# Shaping an antibody against an Asp23/Gls24 family protein

The target is an Asp23/Gls24 family envelope stress response protein from Aeromicrobium.

Target sequence: MDPGRRAVETREAGYVRVGERLVGAEGVQHVVLEVVRHGSDGVTLLLGRLHGDEVRELLRRELGPDEPVRVRVDVGPTT

Starting antibody Fv, numbered sequentially along each chain: VH: EVQLVESGGGLMRPGGSLKLSCAASGFTLIDYGMSWVRQTPEKRLEWVAYILRNMSYTYYADTEKGRFTISRDNAKNTLYLQLSSLKIEDTAMYYCVREGSRYKYFEYWGQGTSVTVSS VL: DIKMTQSPSSMYASLGERVTFTCKASQDVYNNLSWFQQRPGKSPKTLIYRATNLDDGVPSRFSGSGSGQDYSLTISSLEYEDMGVYFCLQGYLFPQTFGGGTKLELK

Folding the sequences together gives this model.
Amino acid sequence: MDPGRRAVETREAGYVRVGERLVGAEGVQHVVLEVVRHGSDGVTLLLGRLHGDEVRELLRRELGPDEPVRVRVDVGPTT
Amino acid sequence: EVQLVESGGGLMRPGGSLKLSCAASGFTLIDYGMSWVRQTPEKRLEWVAYILRNMSYTYYADTEKGRFTISRDNAKNTLYLQLSSLKIEDTAMYYCVREGSRYKYFEYWGQGTSVTVSS
Amino acid sequence: DIKMTQSPSSMYASLGERVTFTCKASQDVYNNLSWFQQRPGKSPKTLIYRATNLDDGVPSRFSGSGSGQDYSLTISSLEYEDMGVYFCLQGYLFPQTFGGGTKLELK
Repeated sequence: MDPGRRAVETREAGYVRVGERLVGAEGVQHVVLEVVRHGSDGVTLLLGRLHGDEVRELLRRELGPDEPVRVRVDVGPTT
Repeated sequence: EVQLVESGGGLMRPGGSLKLSCAASGFTLIDYGMSWVRQTPEKRLEWVAYILRNMSYTYYADTEKGRFTISRDNAKNTLYLQLSSLKIEDTAMYYCVREGSRYKYFEYWGQGTSVTVSS
Repeated sequence: DIKMTQSPSSMYASLGERVTFTCKASQDVYNNLSWFQQRPGKSPKTLIYRATNLDDGVPSRFSGSGSGQDYSLTISSLEYEDMGVYFCLQGYLFPQTFGGGTKLELK
């Protein structure tokens, strides 16, 4: 229950990389599986919704390039 | 020109196994996400399995987990679906589908290969 | 899973009529909505992507509308080649799911 143990950074969606974990509502995390950049039109992300350390659902997000996302920075991108 | 050609379907009994193939031409298979989609005799369309472009990440419909395996052979530019422990409800036309991005899902479909499972 | 409900399940219509099919999602799909046409004996073919965009080569008599959970496909003036089954698809959440289809037949 200590969110401070898991460092989180707010970042523009255009700078998200494959393997990073995004933190959403209620602490739900998604691992970034694919990034497709559309220049000024934004990005398409393929996300794996995490249940613990297991990816159980996939979904797609279409985001503006400046759209803020919360990224975990205490774990590196998965290689 | 993009083409997808499925093969390997046939008549099977419950409990059997079958490997479907999808030969791709006009594009390099590893550069795209690929899916298998099936159409039941009742004409319902059901997504079955997905394989991620550039990576060997796979994802399956819940009803198919543990029984089906999606894979690809990059040297042959061919997608596969291994069907195991076949059930009567697996009877369908199986389509190989290239996934798009930017909202263009299932943008290219093969002609399909028929699988019939009956006692 | 996101359930897609299409209406009607079948429809008879005359050449030149305007027809509309609907597709309702059980939750917002954020315009990740496609429409497919399946002519008899053929594989499905994309008509519409992103709810409203015509795919290449699709006649302008086809149009898509809607957002959120509610989407529609309209054929402004029916032609003989338009007979077949129409499916909607949500591509937002896996498993990607189709509606049950609308069969269009000549009256």

All structures and binding effects here are computed, and none has been tested experimentally.

## CDR-L3 and CDR-H2

Q: What does the swap light L93Y do in CDR-L3?

A: It is expected to reduce affinity. Leucine only grazes target L58 and L59, and tyrosine cannot be placed reliably, so the contacts offer no explanation. The starting design remains the template, the best design so far, on which each round builds.

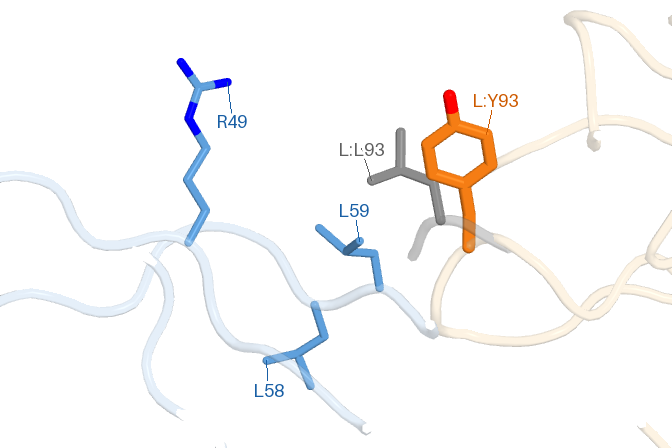
Light L93Y near target R49, L58 and L59, with the old side chain gray, the new one orange and the target blue. In every panel, a dashed line is a polar contact in that particular model; only those that persist from model to model count as bonds in the text.

Q: How does heavy Y57L fare in CDR-H2?

A: The modelled interface improves, and the swap joins the template. Tyrosine rests against target L33, V55 and L58, while leucine meets only L33. Elsewhere, hydrogen bonds form from heavy Y105 to target E62 and from light Q96 to target R60, so the smaller hydrophobic residue may let the antibody settle better.

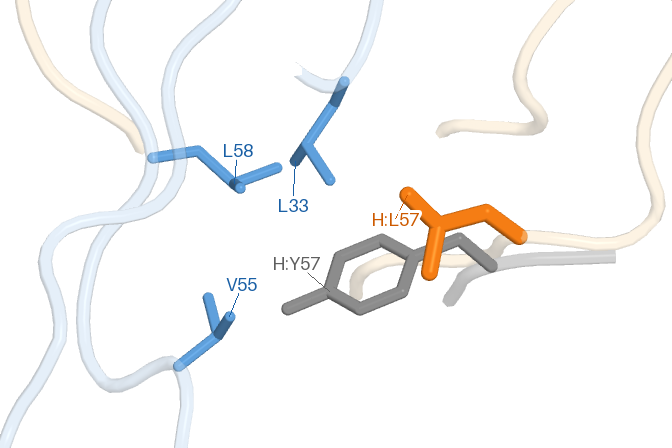
Heavy Y57L beside target L33, V55 and L58.

Q: What about heavy R53L, in the same loop?

A: Predicted affinity is about unchanged, and arginine stays. Leucine still lies against target E34 and hydrogen-bonds to it through the backbone, perhaps offsetting the loss of arginine's salt bridge to E34 and its bond to the target V35 backbone.

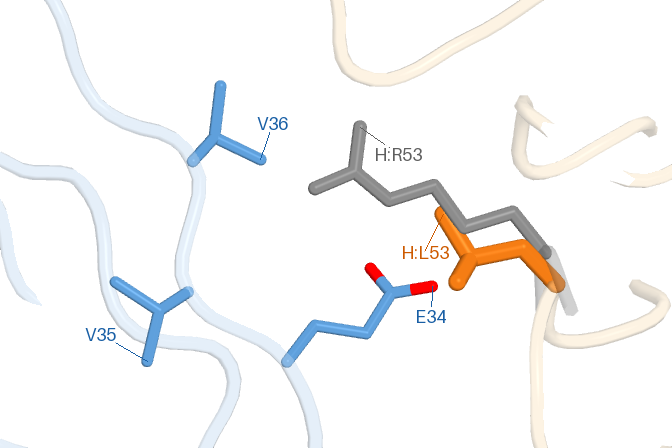
Heavy R53L with target E34, V35 and V36.

## CDR-H3 and its neighbours

Q: What follows from light Y92Q in CDR-L3?

A: The swap is predicted to destabilize the complex and is dropped. Glutamine preserves the backbone pairing with target R60 and adds a hydrogen bond to that backbone. However, light L93 loses its packing against target L59, which may outweigh the gain.

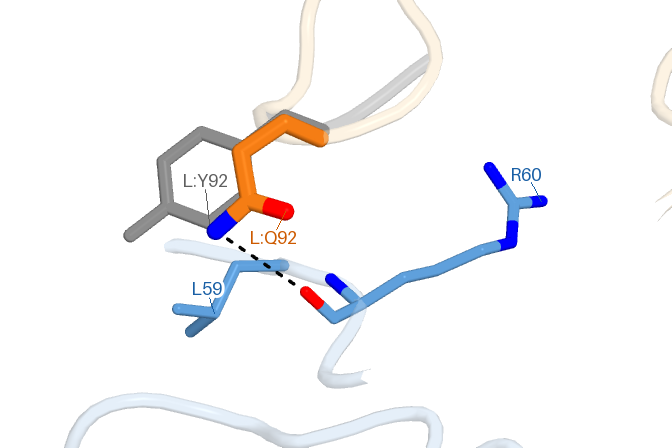
Light Y92Q beside target L59 and R60.

Q: How does heavy Y105M in CDR-H3 compare with the template?

A: It is expected to bind about equally well and is not kept. Methionine still leans on target R60 but lacks tyrosine's hydrogen bond to target E62. Light-chain polar contacts to both residues also disappear, leaving the even result unexplained.

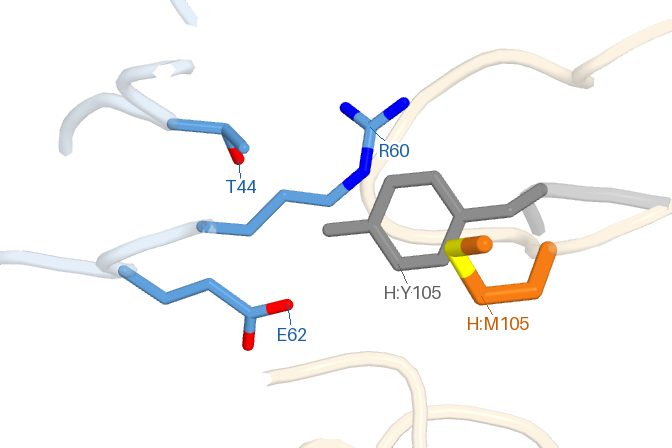
Heavy Y105M near target T44, R60 and E62.

Q: What if one round combines heavy L57Y, R102H and Y105Q with light L93T?

A: The modelled interface deteriorates, so the template stands. Heavy H102 gives up the salt bridge to target D41, and light T93 loosens from target L59. Heavy Q105 hydrogen-bonds to target R60 instead of E62, while heavy Y57 regains target L58 but undoes an earlier improvement. No swap can be blamed alone.

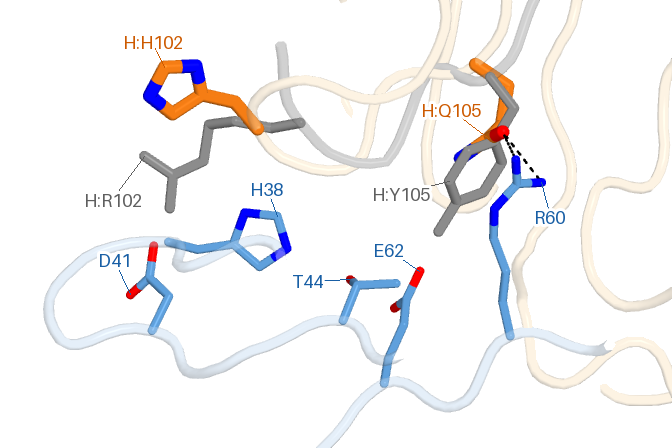
Heavy Y105Q and R102H with target H38, D41, R60 and E62.

Q: What is the effect of light F94I in CDR-L3?

A: This design is expected to be a weaker binder, and phenylalanine stays. Its ring spans target L46, L58 and R60, whereas isoleucine keeps only the packing and backbone bond with L58. Other contacts shift too, but the ring's reach probably matters.

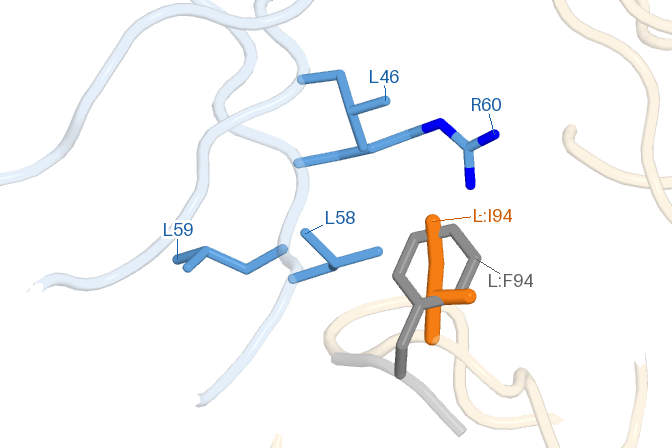
Light F94I among target L46, L58 and R60.

## Along the target strand from V55 to E62

Q: What does heavy W59, from the swap Y59W, do in CDR-H2?

A: It is predicted to stabilize the complex and enters the template. Tyrosine touches target L58 and hydrogen-bonds to the target R56 backbone. Tryptophan loses that bond but covers target V55 through L58, suggesting that a broad ring is worth more on this strand.

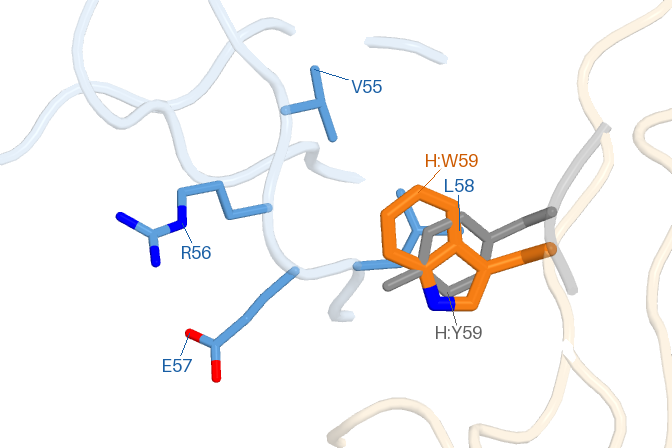
Heavy Y59W along target V55, R56, E57 and L58.

Q: How does heavy Y103I play out in CDR-H3?

A: Affinity is expected to fall, so tyrosine is retained. It reaches both target H38 and E62, while isoleucine reaches only H38. New packing between light Y92 and target R61 apparently does not compensate.

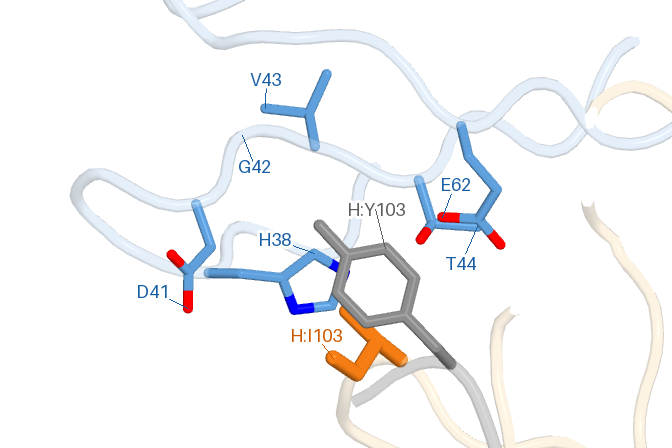
Heavy Y103I near target H38, D41 and E62.

Q: And light L93V, in CDR-L3?

A: The modelled interface deteriorates sharply, and the swap is discarded. Packing moves from target L59 to E57. Valine's branching near the backbone might disturb the loop, but the contacts do not account for so large an effect.

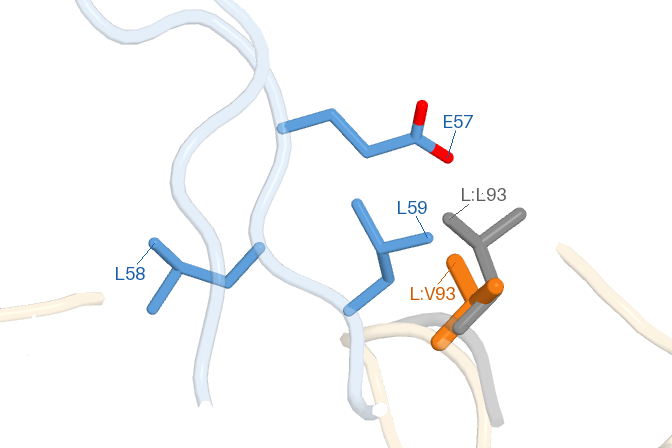
Light L93V beside target E57, L58 and L59.

Q: What happens with light N32F in CDR-L1?

A: It is expected to enhance affinity and is carried forward. Asparagine's hydrogen bond to target E62 gives way to a ring lying against target T44, R60, R61 and E62. Light G91 and Q96 also regain hydrogen bonds to target R60. Long charged side chains have nonpolar stems, which may explain why phenylalanine suits this patch.

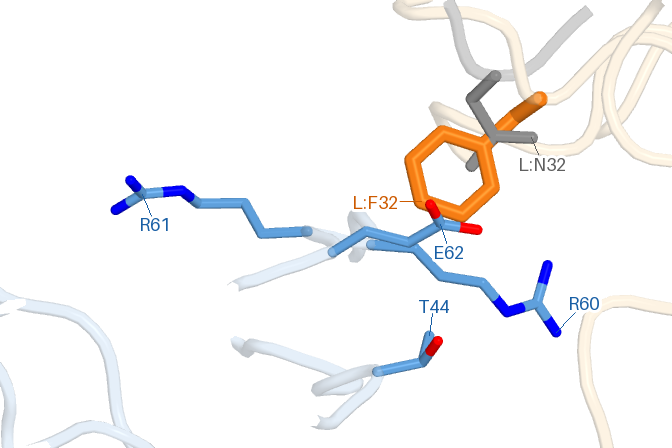
Light N32F with target T44, R60, R61 and E62.

Q: Where does light F32A lead from there?

A: It is predicted to destabilize the complex, so phenylalanine remains. Alanine makes no lasting target contact, and the salt bridge from light R50 to target E62 is lost. A methyl group seems too small to cover the patch.

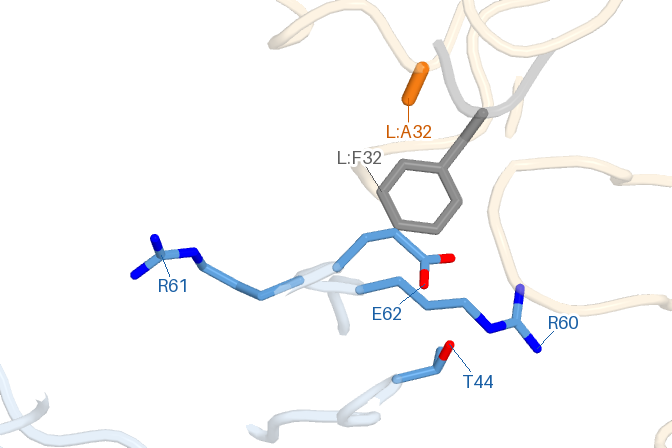
Light F32A near target T44, R60, R61 and E62.

## Across the heavy and light loops

Q: What comes of a round joining heavy L52V and Y105H with light G91S and Y92H?

A: The result is expected to be a stronger binder and becomes the template. In CDR-H2, heavy V52 adds target E34 and L46 to the existing L33 contact, while heavy Y50 leaves target L46 and hydrogen-bonds to E34. Heavy H105 and light S91 maintain their contacts with target R60. Light H92 keeps the backbone pairing, trading packing against target L59 and R60 for another bond to the R60 backbone. The credit cannot be divided among these swaps.

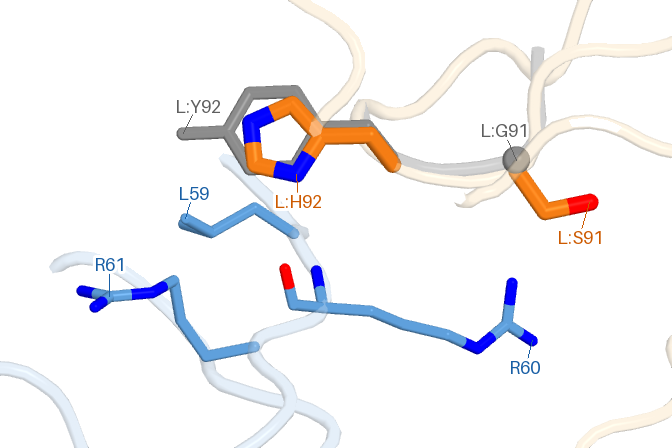
Light Y92H and G91S beside target L59, R60 and R61.

Q: How does a positive charge fare in light L93R?

A: The modelled interface holds about level, and leucine stays. Arginine replaces packing against target E57 with a salt bridge and also lies along target L59. The cost of stripping water from the charges may cancel their attraction.

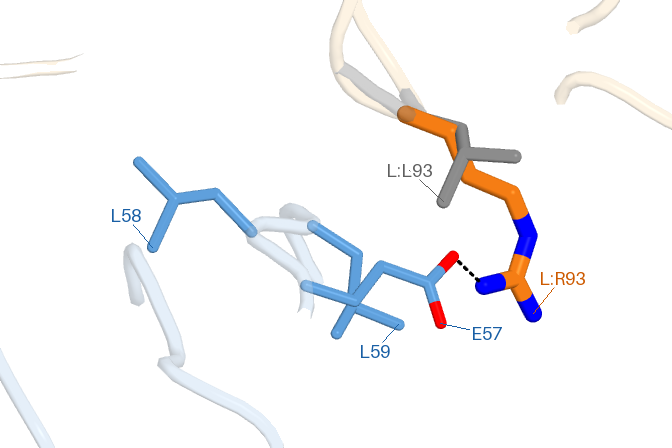
Light L93R with target E57, L58 and L59.

Q: What about heavy G33L and R102K together with light F32V and R50N?

A: They are expected to reduce affinity greatly, and none is kept. Light V32 no longer reaches target T44 or R61, and light N50 in CDR-L2 forfeits the salt bridge to target E62. Heavy K102 settles against target H38, while heavy L33 in CDR-H1, like glycine, only brushes target E34. The light-chain losses are plausible causes, though this round does not isolate them.

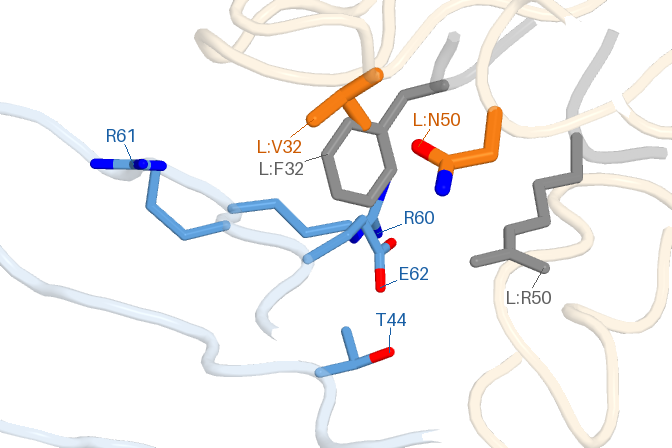
Light F32V and R50N near target T44, R60, R61 and E62.

Q: How do heavy W59L and Y103T fare alongside light F32I and R50Q?

A: A much weaker binder is predicted, leaving the template unchanged. Heavy L59 holds only target L58, and heavy T103 only target H38. Light I32 misses target T44, and light Q50 touches target E62 without a salt bridge. Lost ring surface and charge pairing probably add up.

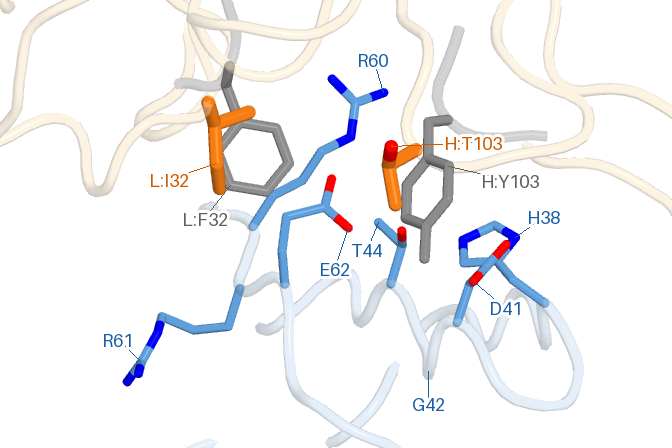
Light F32I and heavy Y103T among target H38, D41, T44, R60 and E62.

Q: What does light F32T do by itself?

A: The modelled interface deteriorates, and phenylalanine is kept. Threonine merely skims target E62 and leaves target T44, R60 and R61, consistent with this position favoring a large, flat side chain.

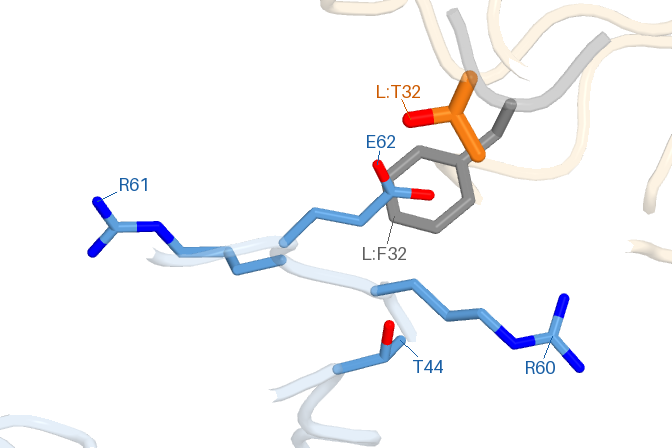
Light F32T beside target T44, R60, R61 and E62.

## The whole interface

The best design carries heavy L52V, Y57L, Y59W and Y105H with light N32F, G91S and Y92H. Its interface is modelled with confidence, and it is expected to be a far stronger binder than the starting antibody.

Its sequence: VH: EVQLVESGGGLMRPGGSLKLSCAASGFTLIDYGMSWVRQTPEKRLEWVAYIVRNMSLTWYADTEKGRFTISRDNAKNTLYLQLSSLKIEDTAMYYCVREGSRYKHFEYWGQGTSVTVSS VL: DIKMTQSPSSMYASLGERVTFTCKASQDVYNFLSWFQQRPGKSPKTLIYRATNLDDGVPSRFSGSGSGQDYSLTISSLEYEDMGVYFCLQSHLFPQTFGGGTKLELK

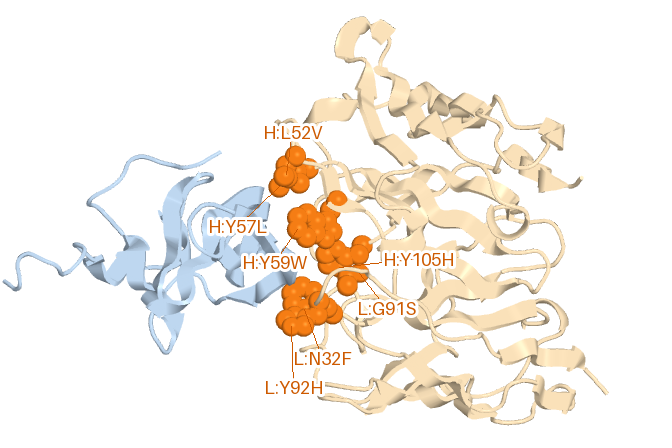
The final complex, with the target pale blue, the binder pale orange and side chains that differ from the start as orange spheres.

The predictions favor aromatic rings along the target strand from V55 to E62: tryptophan at heavy 59, tyrosine at heavy 103, and phenylalanine at light 32 and 94. Light 92 and 94 pair with that strand's backbone. Beside target L33, leucine is preferred to tyrosine at heavy 57.

The favored design also matches charges, pairing heavy E99 with target R60, light R50 with target E62, and heavy R53 with target E34, although leucine does about as well at heavy 53. Heavy 105 rests against target R60 and tolerates methionine. Histidine there, heavy V52, and light S91 and H92 are supported only as a group.

The predictions argue against smaller side chains in place of the favored rings, against glutamine at light 92, and against tyrosine or especially valine at light 93, where leucine or arginine fits. An added hydrogen bond or salt bridge does not by itself ensure better predicted binding.